# Nanobody design against a steroid 5-alpha reductase domain protein

The target is a steroid 5-alpha reductase C-terminal domain-containing protein from the fungal family Herpotrichiellaceae. The site combines a loop, a nearby phenylalanine and a helical face rich in glutamate and glutamine. The binder is a 119-residue nanobody, numbered sequentially rather than by an antibody scheme. All structures and outcomes here are computed, and none has been checked by experiment.

Target sequence: MAEKKKPLDLVRRGSYGSDLLGNTLLIGLRALDPLLQRHLLLHSPLPKLASKLGLPASPRPPVSGGPVSSVTGLTPYQTVIWAMSVGSAAKHIFWKLSTAREAVYPGAAVAISVFNTVFNSLNTLLYLASAENPTFFPPWSVYVGTALYVSGLLSETVSEVQRHYFKSDPKNQGKIYTGGLFSIARHVSYTGYSMWRAGYALAAGGPLWGVAIGGWFLWDFGARAVPVLDEYMTKKYGEQWVQVKREVPYALIPGIW

Starting nanobody: EVQLVESGGGVVQPGGSLRLSCAASGSFFRALLAAWYRQAPGKQRELVALITRNGDINSADSVKGRFTISRVNAKDTVYLQMNSLRPEDTALYYCYMILREDNGIVAYWGQGTLVTVSS

A model of the two together, with the target as the first chain:
Amino acid sequence: MAEKKKPLDLVRRGSYGSDLLGNTLLIGLRALDPLLQRHLLLHSPLPKLASKLGLPASPRPPVSGGPVSSVTGLTPYQTVIWAMSVGSAAKHIFWKLSTAREAVYPGAAVAISVFNTVFNSLNTLLYLASAENPTFFPPWSVYVGTALYVSGLLSETVSEVQRHYFKSDPKNQGKIYTGGLFSIARHVSYTGYSMWRAGYALAAGGPLWGVAIGGWFLWDFGARAVPVLDEYMTKKYGEQWVQVKREVPYALIPGIW
Amino acid sequence: EVQLVESGGGVVQPGGSLRLSCAASGSFFRALLAAWYRQAPGKQRELVALITRNGDINSADSVKGRFTISRVNAKDTVYLQMNSLRPEDTALYYCYMILREDNGIVAYWGQGTLVTVSS
């Protein structure tokens, strides 16, 4: 029996050449983000912003202790926060250059880049506003935050690379990948994404911010993205996808969800 | 690459019986799901019966009580016992299996075996 054709997918895909501007914008804007974060760390806008809004100027120092790097001008803690912005940008650029198959059109490239820069900037600004307040920003948050960030970023990246190489092999056409990190959860890359978002937020803004950001992304994936993708996969693969769900029963968190 | 081999089709009179069999190459792999589909001339392919790895069976209402699907776990071989055959059962019968391979889950179709029920 001949396979059913999906005419909408075949007719409406953008051409590779017409999206080159979008790819260049994405890479460029993501690469500029760490430069902005370093600038914000060195030249806090908070005193001027408070003045323009009519708020009392906070006398909090914009930087916390330790020797300043001769290369970057940042303290050790500031270097960790800045490095997280570098890592997030580098991971996204790596994804676009290595694993993504379709070019991103210019509007989407700007939206994705602005979204990420806004979250990174909120983390930097919250760090600047509260880094020396131990009630809301305990000293352990950088260690736990960094561990969560690194683990999440690696989990997302490794899982995506594993699936990419599996799908790139023509003998695997029509197969649904269940190996590597995808053997422990069907959407383990979403879990990794939520983890590094939470870790970055925890390191920069303390436990409340970490829980809020991590919780929000994890909830959005579990309540919205996973069901939407499940419907798409069921429509495309039918019983094959049902068997994948039986073999890898957890969507995000093994043993729980 | 795995290939599904059907056998047991043929011509039979109404009320007769046939037993279809299907084996996967590399038959010591255990299928996650095995099924029989059929396609009559001018009609869409339809599920006849399926059996899961756990032994759960689901059959089309039109064949319940007449057709029995079974599997031999040691060989990854699936059978369809077709009893009380009717002319409307005339179709090309396809074996279908979902296998776990290395790092993936994949579906395979057989080439089909013809069943003709006529006097």
């Amino acid at each position: 029996m001949a396979e059913k054709k999906k005419p909408l997918d075949l007719v409406r895909r953008g051409s590779y050449g017409s999206d080159l501007l979008g790819n260049t914008l994405l890479i460029g804007l993501r690469a500029l983000d760490p430069l902005l974060q370093r600038h914000l760390l060195l030249h806090s806008p908070l005193p001027k912003l408070a003045s323009k809004l009519g708020l009392p100027a906070s006398p909090r120092p914009p930087v916390s202790g330790g020797p300043v790097s001769s290369v970057t001008g940042l303290t050790p803690y500031q270097t960790v926060i800045w490095a997280m912005s570098v890592g997030s940008a580098a991971k996204h650029i790596f994804w676009k250059l290595s694993t993504a198959r379709e070019a991103v059109y210019p509007g989407a490239a700007v939206a994705i880049s602005v979204f990420n820069t806004v979250f990174n900037s909120l983390n930097t600004l919250l760090y600047l506003a509260s880094a020396e307040n131990p009630t809301f920003f305990p000293p352990w948050s950088v260690y736990v935050g960094t561990a969560l960030y690194v683990s999440g970023l690696l989990s997302e990246t490794v899982s995506e690379v594993q699936r990419h190489y599996f799908k790139s092999d023509p003998k695997n056409q029509g197969k649904i990948y269940t190996g590597g990190l995808f053997s422990i959860a069907r959407h383990v890359s979403y879990t990794g994404y939520s983890m590094w978002r939470a870790g970055y937020a925890l390191a920069a803004g303390g436990p409340l911010w970490g829980v809020a950001i991590g919780g929000w992304f994890l909830w959005d994936f579990g309540a919205r993205a996973v069901p939407v993708l499940d419907e798409y996969m069921t429509k495309k693969y039918g019983e094959q996808w049902v068997q994948v769900k039986r073999e890898v029963p957890y969507a995000l968190i093994p043993g729980i969800w | 690459e795995v290939q599904l081999v059907e056998s047991g089709g043929g011509v039979v009179q109404p009320g007769g019986s046939l037993r279809l069999s299907c084996a996967a190459s590399g038959s010591f792999f255990r299928a996650l799901l095995a099924a029989w589909y059929r396609q009559a001339p001018g009609k869409q392919r339809e599920l006849v019966a399926l059996i899961t790895r756990n032994g759960d069976i689901n059959s089309a209402d039109s064949v319940k009580g007449r057709f029995t699907i079974s599997r031999v776990n040691a060989k990854d071989t699936v059978y369809l016992q077709m009893n009380s055959l009717r002319p409307e059962d005339t179709a090309l019968y396809y074996c279908y299996m979902i296998l776990r391979e290395d790092n993936g889950i994949v579906a395979y179709w057989g080439q089909g075996t013809l069943v003709t029920v006529s006097s």

The target's loop runs from Q173 to G179, near F166, and its helical face presents E239, Q240, Q243, V244 and E247. The nanobody's CDR3 spans both, while CDR1 and CDR2 meet the helix. Every swap is in the nanobody and is compared with the working design, the best so far.

## CDR1 and CDR3 along the helical face

Trial 1 combines L32A, G104F and A107V, and the predicted binding verdict is strongly unfavorable. Originally, L32 rests against target Q243 and E247, A107 meets Q240, and G104 skims the loop. The variant docks differently: A32 has no stable partner, F104 meets target I112 and F115, and V107 meets V228. These new hydrophobic contacts apparently do not compensate for the original interface, so the start remains the working design.

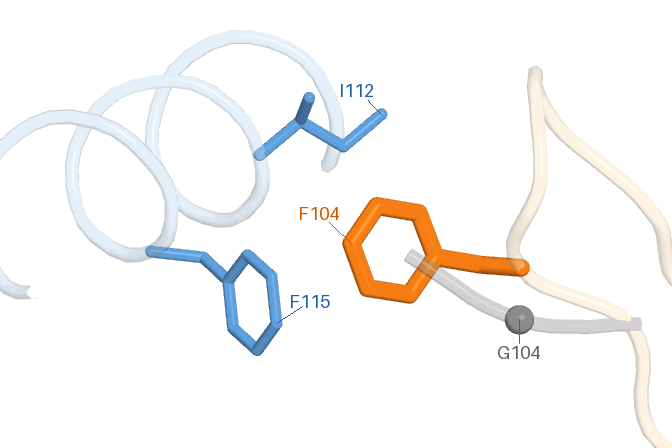
G104F near target I112 and F115, with the old binder laid onto the new pose (old side chain gray, new orange, target residues blue). Dashes in these pictures mark polar contacts in a single prediction; some don't hold up in repeat predictions, and the text doesn't count them.

In trial 2, the set L32Q, Y96R and R100L is predicted to weaken binding severely. Beforehand, L32 lies against the helix, Y96 grazes target E239 and Q240, and R100 forms a salt bridge with E247. The variant has no reliable placement. Losing that charge pair is a plausible cause, though the swaps cannot be separated.

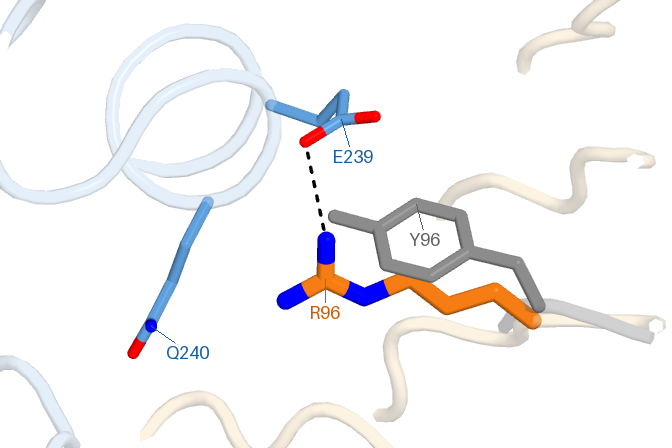
Y96R beside target E239 and Q240.

With L33G, I98L and I105H in place for trial 3, predicted binding falls steeply. L33 and I98 normally cover target E239 and Q243, with I98 also reaching Q240. I105 sits against T178, V244 and E247, while hydrogen bonds involving the backbone link it to I176 and Q240. No convincing complex emerges, perhaps because the nonpolar surface facing the helix is reshaped in several places at once.

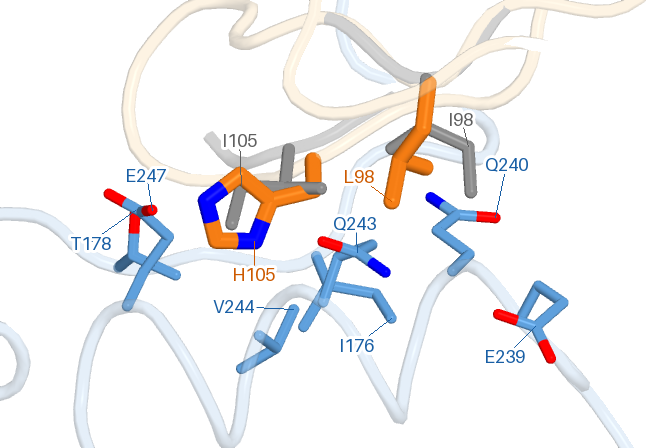
I105H and I98L laid onto the earlier pose, near target I176, T178, Q240, Q243 and V244.

Introducing I98N, R100N and I105L in trial 4 is expected to lower binding sharply. Asparagine offers neither I98's greasy surface against the helix nor R100's charge for target E247, and leucine moves the branch point at 105. Any of these could explain why the docking becomes uncertain.

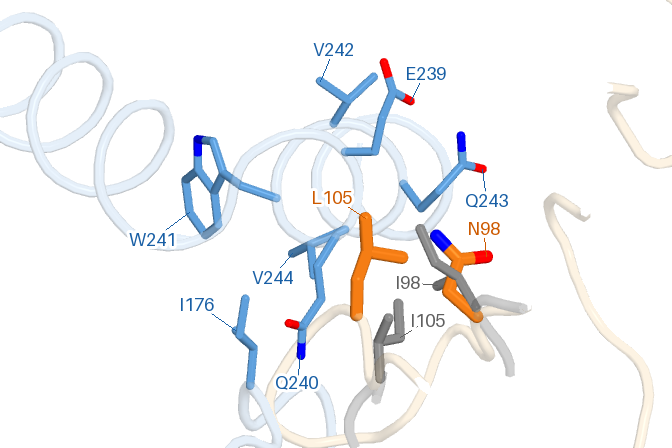
I105L and I98N laid onto the earlier pose, near target I176, E239, Q240, Q243 and V244.

## Where CDR3 meets both loop and helix

Modelled binding under I105M alone, trial 5, is badly impaired. Isoleucine bridges the target's loop and helix at T178 and V244, whereas the methionine variant finds no dependable pose. Both residues are hydrophobic, so shape probably matters: a compact, beta-branched side chain may fit the junction and favor the extended backbone that pairs with target I176.

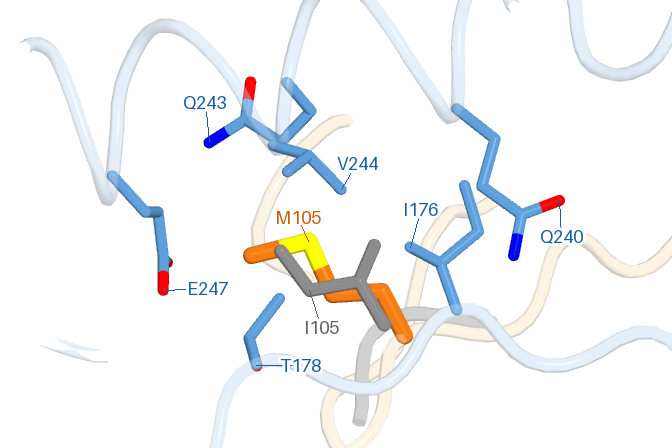
I105M among target I176, T178, Q240, V244 and E247.

Applied in trial 6, A107F is predicted to be highly detrimental to binding. Alanine's methyl group sits against target Q240, and with phenylalanine the nanobody cannot be placed with confidence. The likely reading is that there is too little room for a ring. The working design is still the start.

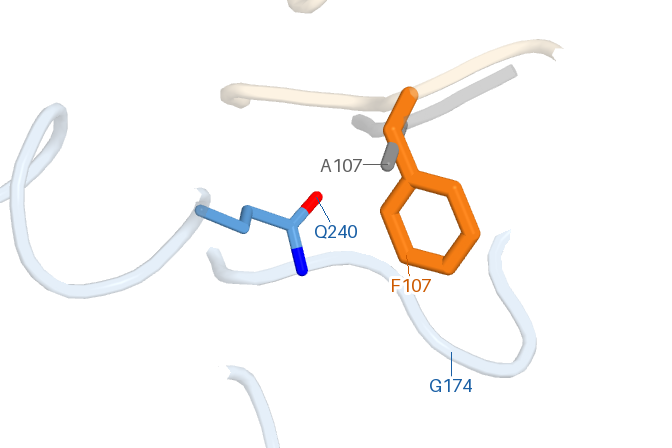
A107F near target G174 and Q240.

Looking at V106I in trial 7, the predicted verdict is favorable. Valine contacts target K175, and isoleucine keeps that contact while extending to G174. The extra carbon presumably covers more of the loop without sacrificing beta branching. This becomes the working design.

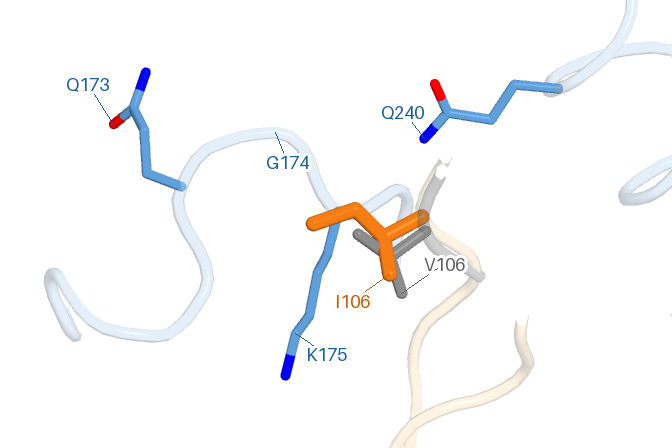
V106I beside target Q173, G174, K175 and Q240.

Trial 8 brings in A31M, N54D and N103G, which together improve predicted binding. Positions 31 and 54 have no lasting target contact before or after. N103 lies against target F166, Y177 and G179; glycine gives up that packing but keeps the backbone hydrogen bonds to T178 and G179. Nanobody L32 also loses touch with Q243.

The contacts do not explain the gain. Glycine might ease the CDR3 turn, but no swap is isolated, and all three enter the working design.

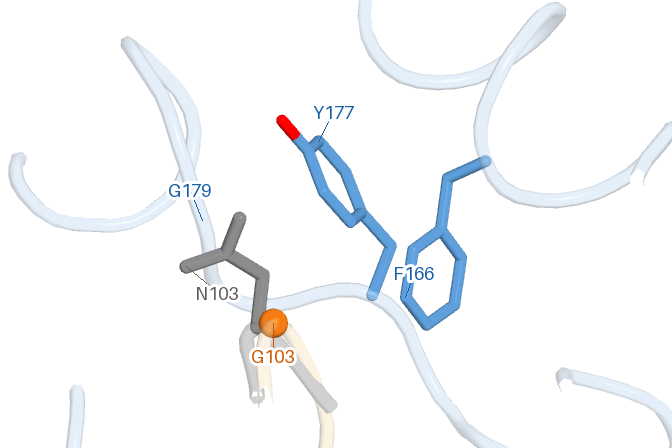
N103G near target F166, Y177 and G179.

With I98D in place for trial 9, computed binding drops drastically. Isoleucine lies across target E239, Q240 and Q243, and the aspartate variant has no trustworthy pose. Polar side chains like these still have methylene groups that a hydrophobe can cover. Aspartate probably loses that packing while bringing a negative charge close to E239.

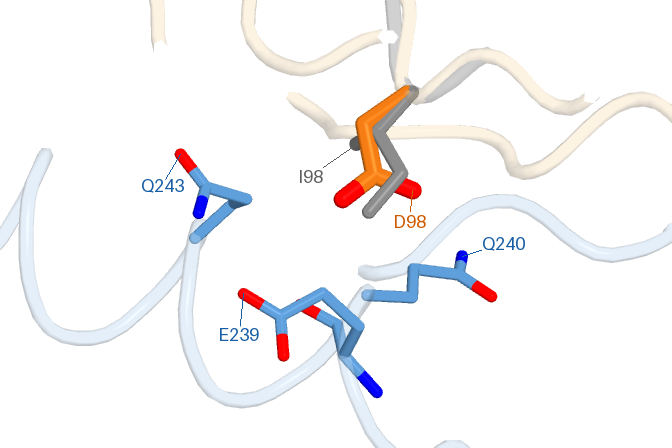
I98D laid onto the earlier pose, beside target E239, Q240 and Q243.

Introducing R100N, G103H and I105L in trial 10 is expected to lower binding greatly. R100's salt bridge to target E247 and hydrogen bond to T178 dwindle to glancing contacts with asparagine. H103 retains backbone pairing with T178 but only rests against G179. L105 keeps its hydrogen bonds while trading contact with E247 for Q243. The loosened hold on E247 may matter, although the blame cannot be divided.

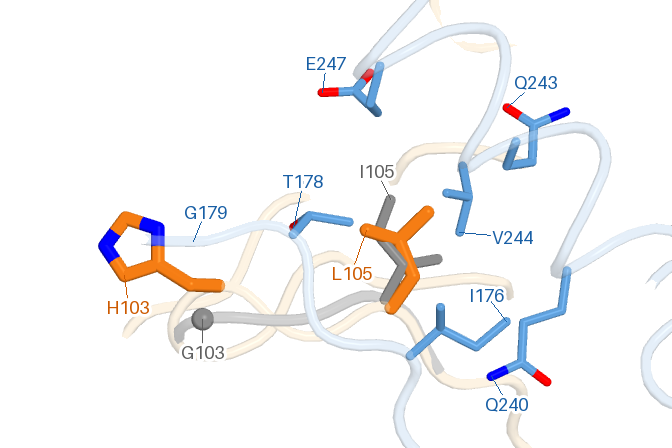
I105L and G103H near target I176, T178, G179, Q243, V244 and E247.

## The flanks of the interface

Predicted binding under L32Y, L33H and A107Y, trial 11, is heavily impaired. Rings replace the aliphatic groups that meet target E247 (from 32), E239 and Q243 (from 33), and Q240 (from 107). No credible docking results. Crowding would fit the earlier A107F result, so this says little about 32 or 33 individually.

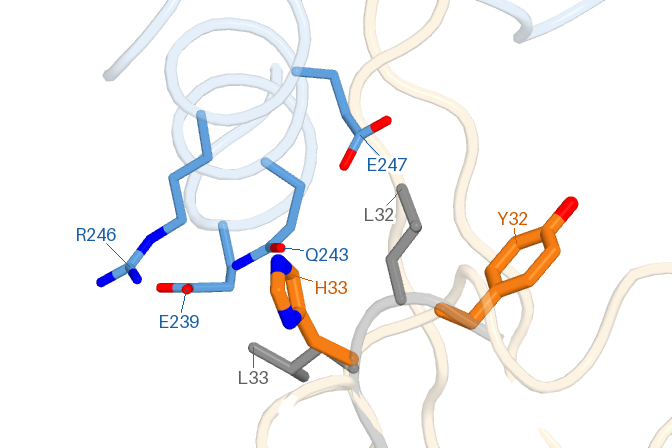
L33H and L32Y laid onto the earlier pose, near target E239, Q243, R246 and E247.

Applied in trial 12, the combination E101P, D102N and G104R is predicted to be very detrimental. E101 forms a salt bridge with target K175, while D102 and G104 only brush the loop region. The variant's placement is unresolved. The swaps remove two negative charges and add a positive one near that lysine, and proline restricts the backbone, so either charge or loop shape could be responsible.

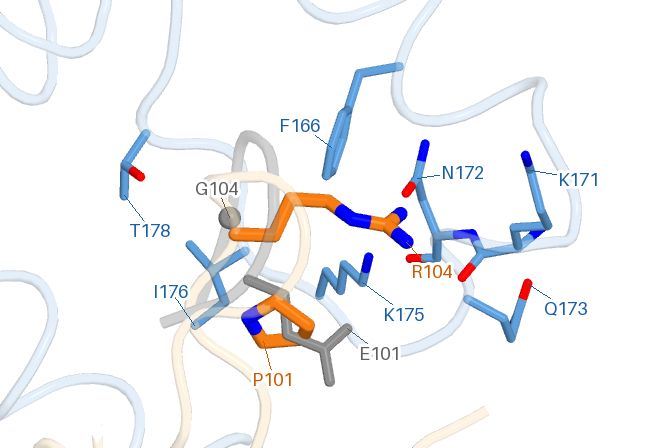
G104R and E101P laid onto the earlier pose, near target F166, K175, I176 and T178.

Looking at Y96E in trial 13, the predicted verdict is roughly neutral. Tyrosine grazes target E239 and Q240, glutamate grazes only E239, and nanobody L32 regains contact with Q243. Position 96 seems peripheral enough to tolerate an acid near E239. The working design keeps its tyrosine.

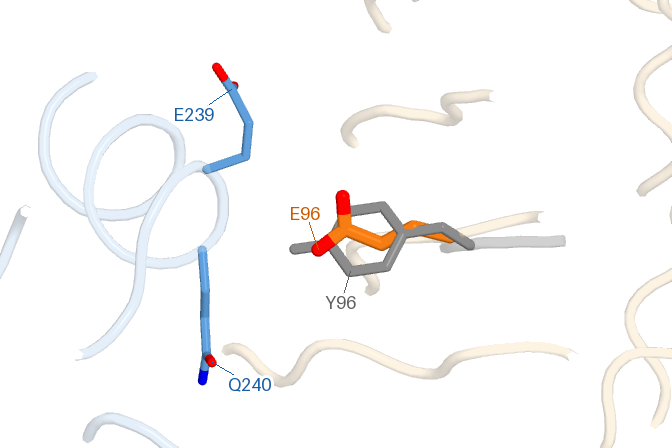
Y96E beside target E239 and Q240.

In trial 14, Y96F has essentially no effect on predicted binding. Phenylalanine likewise keeps only a faint contact with target E239, suggesting that the tyrosine hydroxyl contributes little. This swap is not carried forward either.

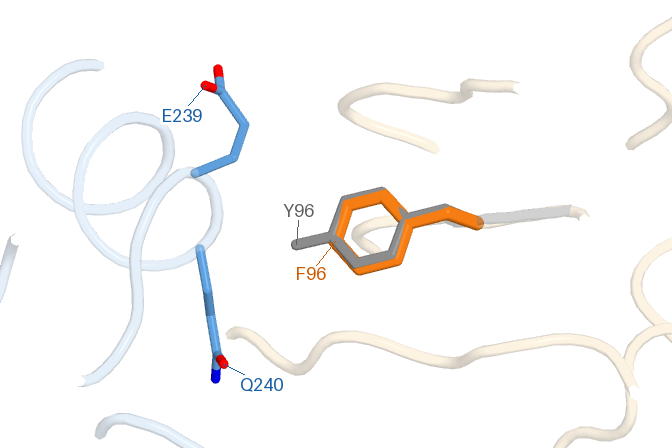
Y96F beside target E239 and Q240.

## What the target wants

The best design comes from trial 8 and carries A31M, N54D, N103G and V106I. Its interface is modelled with confidence, and its predicted binding is far better than the start's.

Final nanobody: EVQLVESGGGVVQPGGSLRLSCAASGSFFRMLLAAWYRQAPGKQRELVALITRDGDINSADSVKGRFTISRVNAKDTVYLQMNSLRPEDTALYYCYMILREDGGIIAYWGQGTLVTVSS

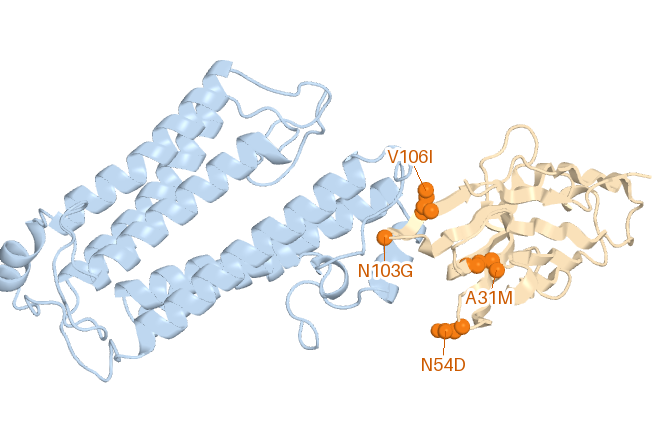
The final complex, with the target pale blue, the nanobody pale orange and side chains that differ from the start as orange spheres.

The predictions favor a CDR3 that pairs its backbone with the target loop, through nanobody 103 to T178 and G179 and through 105 to I176. They favor isoleucine at 105 between loop and helix, at 98 against the helix, and at 106 over target G174 and K175, with a small alanine at 107 facing Q240.

Around this core, the preferred model has L32 and L33 on the helix, R53 and R100 paired with target E247, and E101 paired with target K175, though none of these is tested alone. Glycine at 103 is supported only alongside M31 and D54, while position 96 tolerates glutamate or phenylalanine.

The clearest things to avoid in the nanobody are methionine at 105, an acid at 98 and an aromatic ring at 107. Combinations that remove the salt bridges or put a large side chain at 104 also fare poorly in the predictions.